# Mutating an antibody Fv against MshK

The target is MSHA biogenesis protein MshK from Comamonadaceae, possibly one domain of it: MALAFGSTLVTQGASAQVTEPQRIPPISAKAQRGVLRVLAPPEVLMDGQPARLAPGARIRDRNNLMVVSGALLGQELVVRYTRDPLGLVHEVWILRASEAAAGMPPQPAPTPY

The starting Fv, numbered sequentially along each chain, is: VH: QVQLLESGAVLARPGTSVKISCKASGFTSTYGDDHWVKQRPGQGLEWIGGNYPYIGKTMYDPKFQGRVTITADTSTSTVFMELSSLRSEDTAVYYCARSQNLLNAYWGQGTLVTVSS VL: DIQMTQSPSSLSASVGDRVTITCKASQDIDDSLSWYQQKPEKAPKSLIYYAALLADGVPSRFSGSGSGTDYTLTISSLQPEDFATYYCLQSSSYPWTFGGGTKVEIK

Predicted structure:
Amino acid sequence: MALAFGSTLVTQGASAQVTEPQRIPPISAKAQRGVLRVLAPPEVLMDGQPARLAPGARIRDRNNLMVVSGALLGQELVVRYTRDPLGLVHEVWILRASEAAAGMPPQPAPTPY
Amino acid sequence: QVQLLESGAVLARPGTSVKISCKASGFTSTYGDDHWVKQRPGQGLEWIGGNYPYIGKTMYDPKFQGRVTITADTSTSTVFMELSSLRSEDTAVYYCARSQNLLNAYWGQGTLVTVSS
Amino acid sequence: DIQMTQSPSSLSASVGDRVTITCKASQDIDDSLSWYQQKPEKAPKSLIYYAALLADGVPSRFSGSGSGTDYTLTISSLQPEDFATYYCLQSSSYPWTFGGGTKVEIK
């Protein structure tokens, strides 16, 4: 407790503007914004509503690395996500605060087929 | 309008129990988390526990050592907190809060509990 | 339990000042951090969620930043209504824990 107070000074750290790398691969253009809470996998809340993770659902952290849903218990996370044809949550990207604050940048129009 | 209305102030003796209510109105969804927060006079905020109706579960801070019970009555949109074996350090304002996500919580007006001998 | 070390515990400032308040978590909380404002004898009010997102109705002079263990609330130009106590809250793991608070007083 006292150590933190003694060490706390006005920092000259990072500039007021921080550039973070783009995700590779990028977040799916079909992914919608949500707030995810993992309760008891596969059971989750999405925007406060009951939802379920699909079998084999992929959850990617702020660095696009895979994470297991059990590691996220009790956290409320701003995400982008997709649903499979059965309505189950299929892909999830946990957003950085900066990504959540900036919204999604415009994406190139997909080529029609 | 979204509102959380708590029950009135309580004067209690040490060793007794108190049960505080928090009635929600104006919410469009029954899926939300209810939380209780303690604030002693002149002190900071302390999370007591939360009720998570989707999974039928309640989580508590271990510091309350089984003295607190949070329950809900969904038919009346009311959540309760009961604190037993009252001590003088339990004198505080108790806030309820509801969030459909934790980020936009709505708060009750607070319930003062005074424990005096 | 994750300990939240909030600093300073109090500060005096004038209208128009830039005010910076910090919270340091004892472990990485992955942006699961909120900021609240509380005026005397009032319930807390949400300001910032997910480290950086403004709650509804909060003026743009409030901003949040940080990541990992270190988080900052900034008021770019202090207004008379901003004299209050500010708290951070981590919601990364149970039990959820508040910082000790920062009282911002008029100079």

All structures, and all verdicts on whether a mutation helps binding, are computed rather than measured.

1. Light-chain Y94S is predicted to leave binding about the same. The tyrosine, in CDR-L3, rests against target G74, whereas the much smaller serine finds no lasting partner. The antibody shifts, and heavy-chain L103 comes to lie against target V35, which may make up for the loss. The starting design remains the baseline.

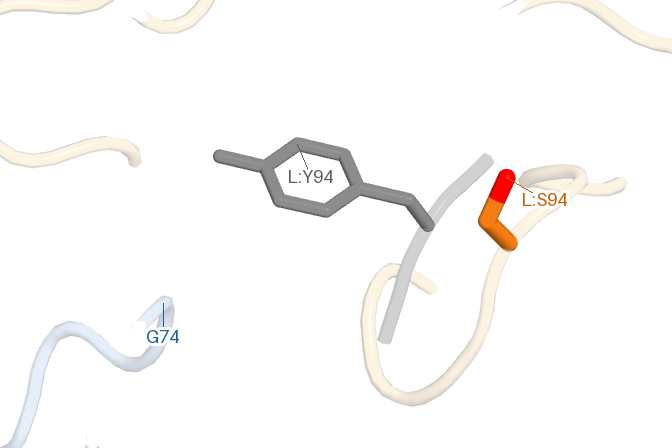
Light-chain Y94S is shown near target G74, with the old side chain gray, the new one orange and the target blue. Here and below, any dashes link polar atoms that lie close in one sampled model; some don't hold up in repeat predictions, and the text doesn't count them.

2. Heavy-chain L102V is neither favored nor disfavored by the calculation. This CDR-H3 leucine lies against target E76 and forms a backbone hydrogen bond with it. Valine keeps both interactions, so a shorter hydrophobic side chain seems sufficient. The baseline is unchanged.

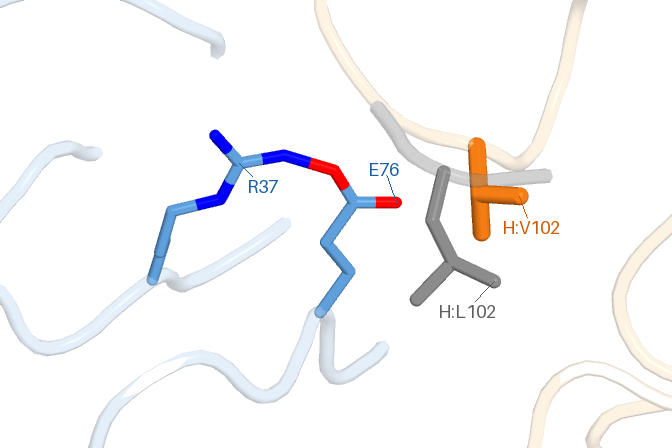
Heavy-chain L102V is shown with target R37 and E76.

3. Light-chain L53W is predicted to diminish binding sharply. In the baseline, this CDR-L2 leucine sits against A100 and A101 in a target helix. With tryptophan, the antibody cannot be placed reliably on the target, so its new contacts are unknown. Alanines allow a close approach to a helix, and the large indole ring may not fit the space.

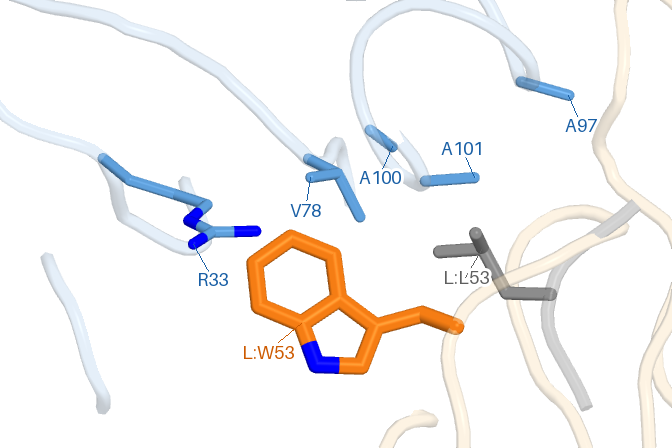
Light-chain L53W is shown with target R33, V78, A97, A100 and A101.

4. The combination of heavy-chain S29E + light-chain D31T + light-chain L53W is strongly disfavored by the calculation. Heavy-chain S29, in CDR-H1, only grazes target Q49. Light-chain D31, in CDR-L1, does more: it forms a salt bridge with target R62, touches target A97 and hydrogen-bonds to that alanine's backbone. Threonine lacks the charge for the bridge. However, the variant yields no dependable complex, and L53W is damaging enough alone that the other mutations cannot be judged.

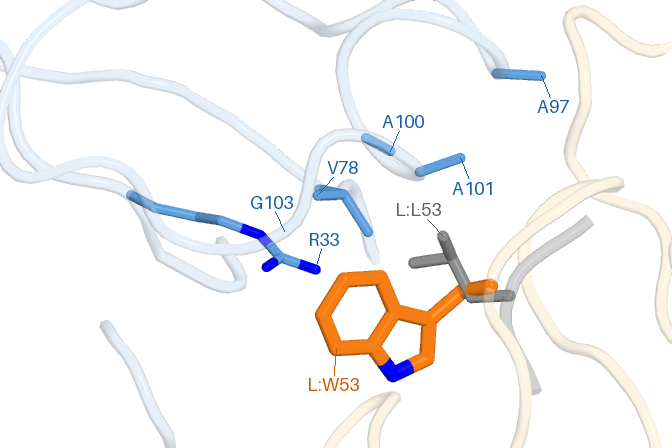
Light-chain L53W is shown with target R33, V78, A97, A100, A101 and G103.

5. Light-chain Y50L is predicted to diminish binding greatly. The CDR-L2 tyrosine lies against target V78, A97 and A100 and makes a hydrogen bond to the backbone of target L95. Leucine is hydrophobic too, but it offers neither a broad ring nor a hydroxyl, and no clear binding orientation emerges. Either missing feature could be responsible.

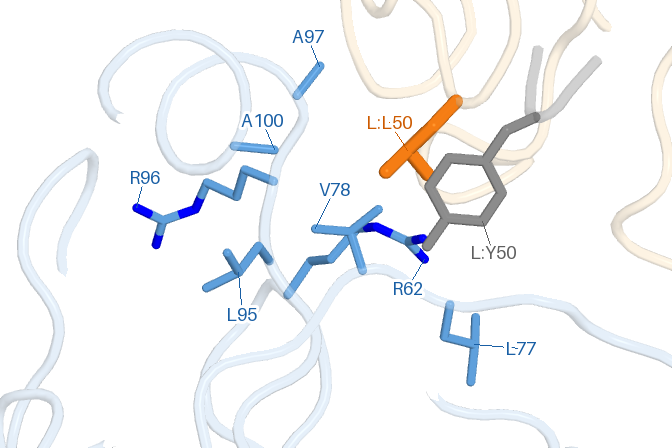
Light-chain Y50L is shown with target residues including V78, L95, A97 and A100.

6. The calculation strongly disfavors light-chain L53T. The leucine covering target A100 and A101 gives way to a shorter, more polar residue, and the antibody's placement becomes uncertain. Since both threonine and tryptophan fare badly, this position probably needs something close to leucine's size, shape and nonpolar character.

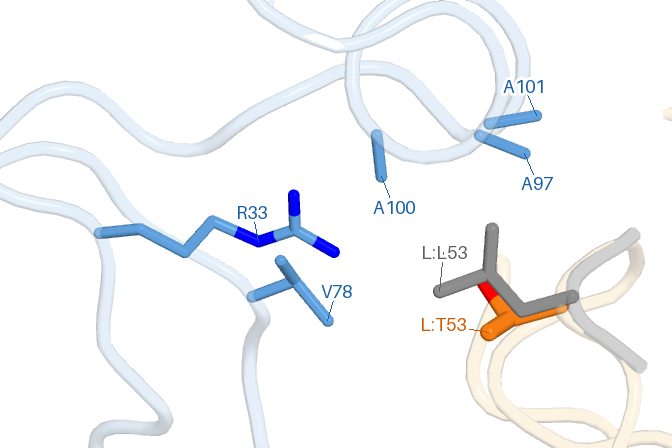
Light-chain L53T, overlaid on the baseline pose, is shown with target R33, V78, A97, A100 and A101.

7. Heavy-chain N101D + light-chain S32Y + light-chain L53F is predicted to diminish binding severely. In the baseline, heavy-chain N101 of CDR-H3 contacts target V35 and E76, while light-chain S32 of CDR-L1 has no stable partner. No trustworthy complex is obtained for the variant. Aspartate might repel target E76, and phenylalanine might crowd the alanines that light-chain L53 covers, but this variant cannot separate the effects.

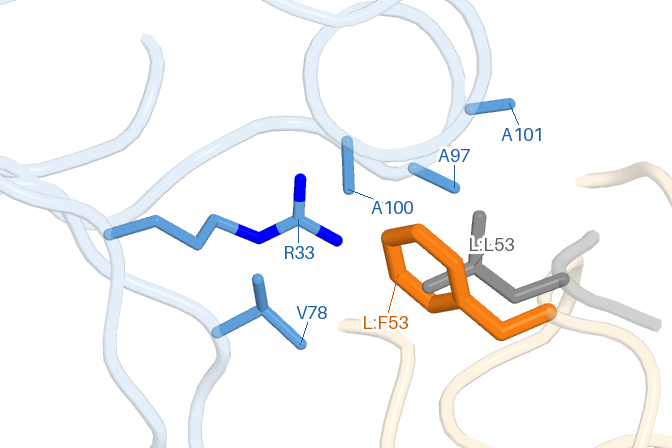
Light-chain L53F, overlaid on the baseline pose, is shown with target R33, V78, A97, A100 and A101.

8. Heavy-chain I55L + light-chain D31R + light-chain A52T is heavily disfavored by the calculation. Before mutation, heavy-chain I55 of CDR-H2 rests on target L39, and light-chain A52 of CDR-L2 just brushes target A97. The new contacts cannot be assigned with confidence. Charge reversal is a plausible cause, since light-chain D31R puts an arginine where an aspartate pairs with target R62, although the other mutations may contribute.

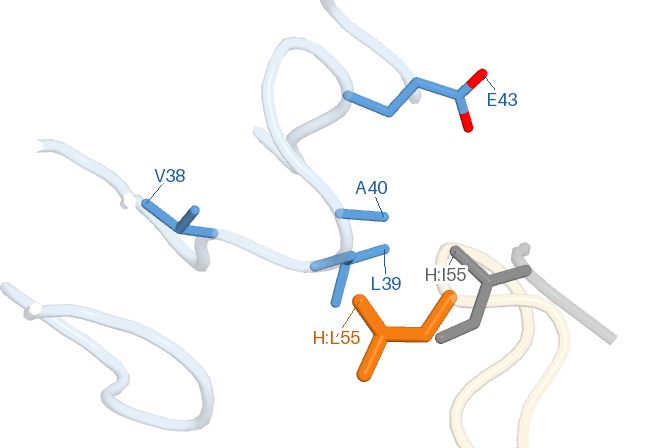
Heavy-chain I55L, overlaid on the baseline pose, is shown with target V38, L39, A40 and E43.

9. Heavy-chain L102I leaves predicted binding essentially unchanged. Isoleucine still touches target E76 and also reaches target V35, but the backbone hydrogen bond is lost. Light-chain Y50 meanwhile trades packing against target A100 for target L95. Together with the valine result, this suggests that heavy-chain position 102 accepts several branched hydrophobic shapes. The starting design is still the baseline.

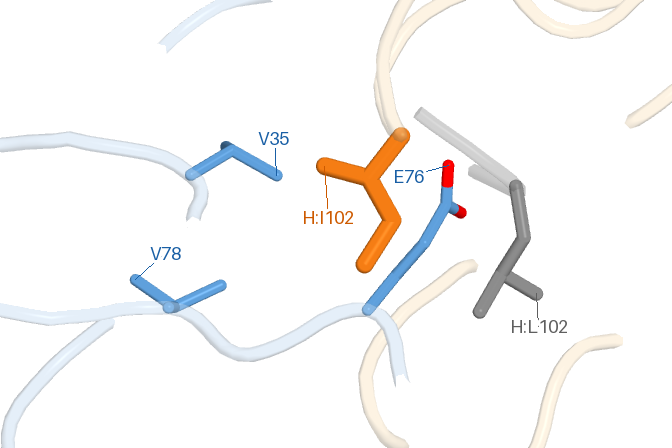
Heavy-chain L102I is shown with target V35, E76 and V78, with the baseline antibody overlaid on the variant's pose.

10. Heavy-chain Y54K + I55L + G56R is predicted to boost binding and becomes the baseline. In CDR-H2, Y54 and I55 both start out against target L39. Afterward the antibody shifts and L55 keeps that contact, while K54 has no persistent partner, and neither does R56, like the glycine before it. The contacts do not explain the gain. Replacing glycine could restrict the loop, and the added positive charge could matter, but no single mutation can be credited.

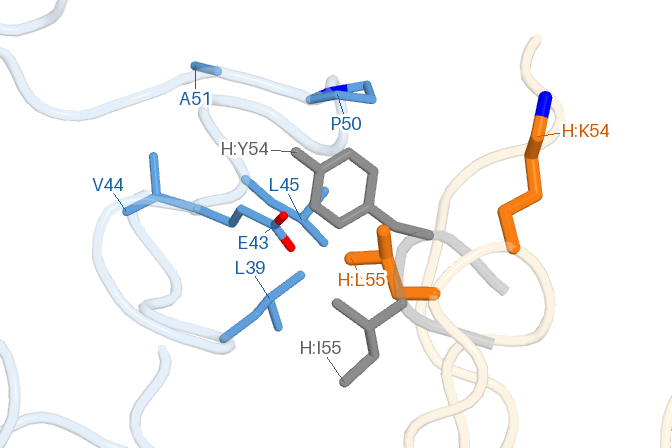
Heavy-chain I55L and Y54K are shown with target L39, E43, V44, L45, P50 and A51.

11. Against this new baseline, heavy-chain N101G + N104F + A105P is disfavored by the calculation. Heavy-chain N101 now only skims target V35, and the glycine makes similarly faint contact with target E76. The other two positions make no sustained contact before or after. The antibody shifts, perhaps because glycine and proline alter the conformations available to CDR-H3.

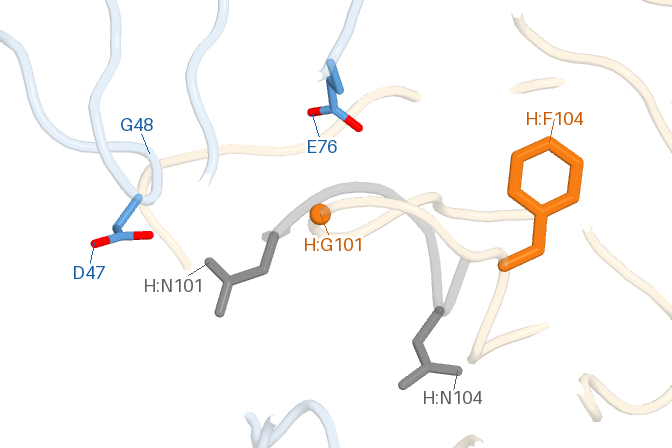
Heavy-chain N101G and N104F are shown with target D47, G48 and E76.

12. Heavy-chain N101L is predicted to boost binding greatly and is carried into the baseline. Where asparagine hardly reaches target V35, leucine settles against both V35 and target D47. The antibody adjusts its position, and heavy-chain Y31 gains contact with target G48. The likely benefit is that a nonpolar side chain covers the valine without the cost of burying a polar amide.

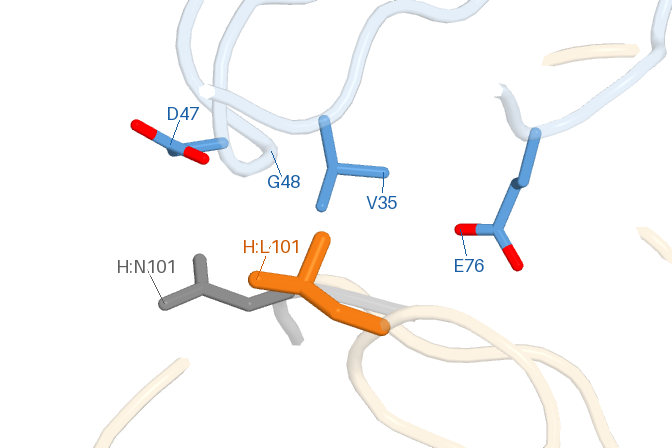
Heavy-chain N101L is shown with target V35, D47, G48 and E76.

13. Heavy-chain D33E is predicted to diminish binding. This CDR-H1 aspartate forms a salt bridge with target R37, close to the like-charged target E76. Glutamate preserves that arrangement and adds packing against R37, but the antibody moves. Heavy-chain Y52, K54 and L55 gain contacts with target L39, P50 and E43, respectively, while heavy-chain Y31 loses its hydrogen bonds to target R37 and E76 and its contact with target L45. One extra methylene apparently disturbs a network worth more than the new contacts.

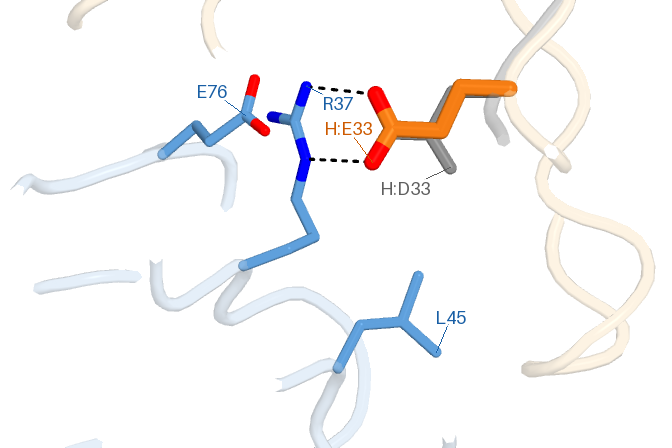
Heavy-chain D33E is shown with target R37, L45 and E76, with the baseline antibody overlaid on the variant's pose.

14. The calculation disfavors light-chain D31Y. Tyrosine spreads across target R62, R96 and A97, but gives up the aspartate's salt bridge to R62 and its hydrogen bond to the A97 backbone. Neighboring light-chain D30 exchanges a backbone hydrogen bond with target R62 for a salt bridge. Because that arginine still has a charged partner, the lost hydrogen bonds may be the greater cost.

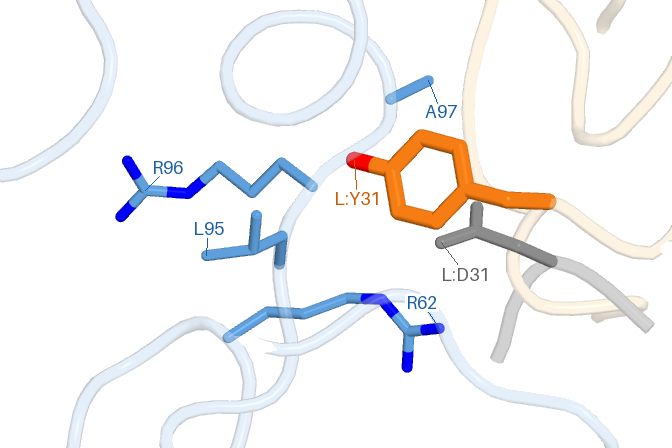
Light-chain D31Y is shown with target R62, L95, R96 and A97.

15. Heavy-chain D33W is predicted to diminish binding sharply. Tryptophan lies against target R37 but cannot form the salt bridge. As the antibody shifts, heavy-chain K54 leaves target L45 and heavy-chain L55 leaves target R37 and G74, all contacts of the current baseline, while light-chain Y50 gains target L77. Taken with the milder loss for glutamate, this suggests that both negative charge and short length matter here.

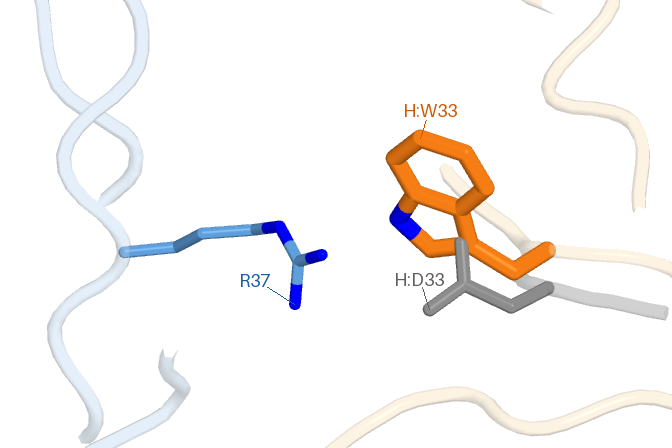
Heavy-chain D33W is shown with target R37.

16. Light-chain S32Y is favored by the calculation and joins the baseline. Serine makes no stable contact, whereas the longer tyrosine hydrogen-bonds to the backbone of target E76. This appears to outweigh two losses: the salt bridge from light-chain D31 to target R62, and the contact of light-chain A52 with target A97. The same mutation occurs in variant 7, where its companions or the different baseline presumably mask its value.

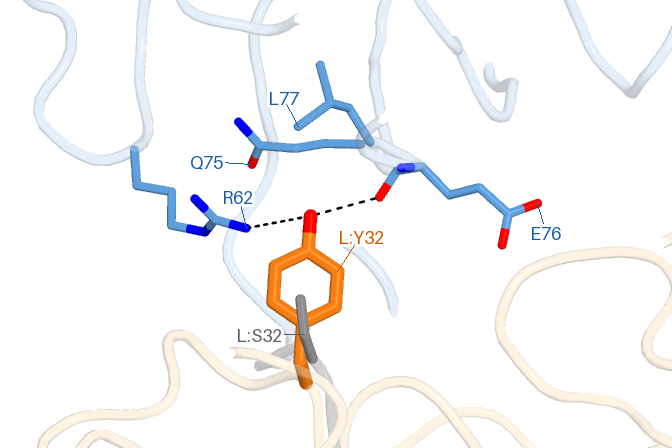
Light-chain S32Y is shown with target R62, Q75, E76 and L77.

The best design carries heavy-chain Y54K + I55L + G56R + N101L and light-chain S32Y, and the calculation strongly favors it over the start. Its sequence is: VH: QVQLLESGAVLARPGTSVKISCKASGFTSTYGDDHWVKQRPGQGLEWIGGNYPKLRKTMYDPKFQGRVTITADTSTSTVFMELSSLRSEDTAVYYCARSQLLLNAYWGQGTLVTVSS VL: DIQMTQSPSSLSASVGDRVTITCKASQDIDDYLSWYQQKPEKAPKSLIYYAALLADGVPSRFSGSGSGTDYTLTISSLQPEDFATYYCLQSSSYPWTFGGGTKVEIK

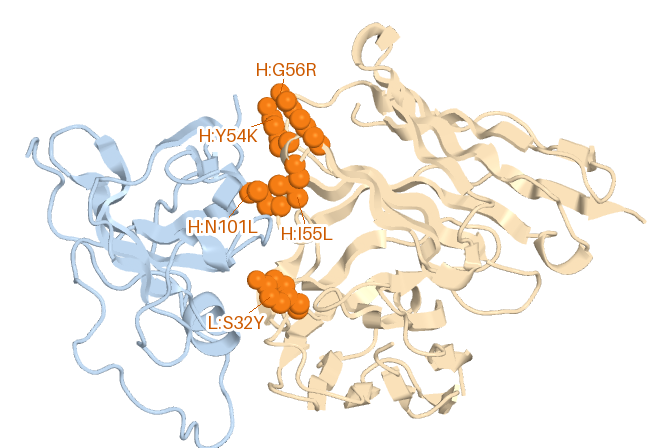
The final complex is shown with the target pale blue, the antibody pale orange and the side chains that differ from the start as orange spheres.

On the heavy chain, the predictions favor hydrophobic cover for the target strands around V35 and V78. Leucine suits position 101, while leucine, valine and isoleucine perform alike at 102 in the starting design. Beside this patch, target R37 is best met by the short, acidic heavy-chain D33, with heavy-chain Y31 hydrogen-bonding to target R37 and E76. Heavy-chain K54, L55 and R56 are supported only as a set, with K54 finally lying against target L45 and L55 against target R37 and G74.

On the light chain, the predictions favor leucine at 53 against target A100 and A101, and tyrosine at 50, which covers target V78, A97 and A100 and hydrogen-bonds to target R62 and the L95 backbone. Aspartate at 31 and tyrosine at 32 supply hydrogen bonds to the target backbone at A97 and E76.

The predictions argue against a much bulkier or a small polar residue at light-chain 53, leucine in place of light-chain Y50, tyrosine in place of light-chain D31, and longer side chains at heavy-chain 33. In the last two cases, added packing does not appear to repay the polar interactions it displaces.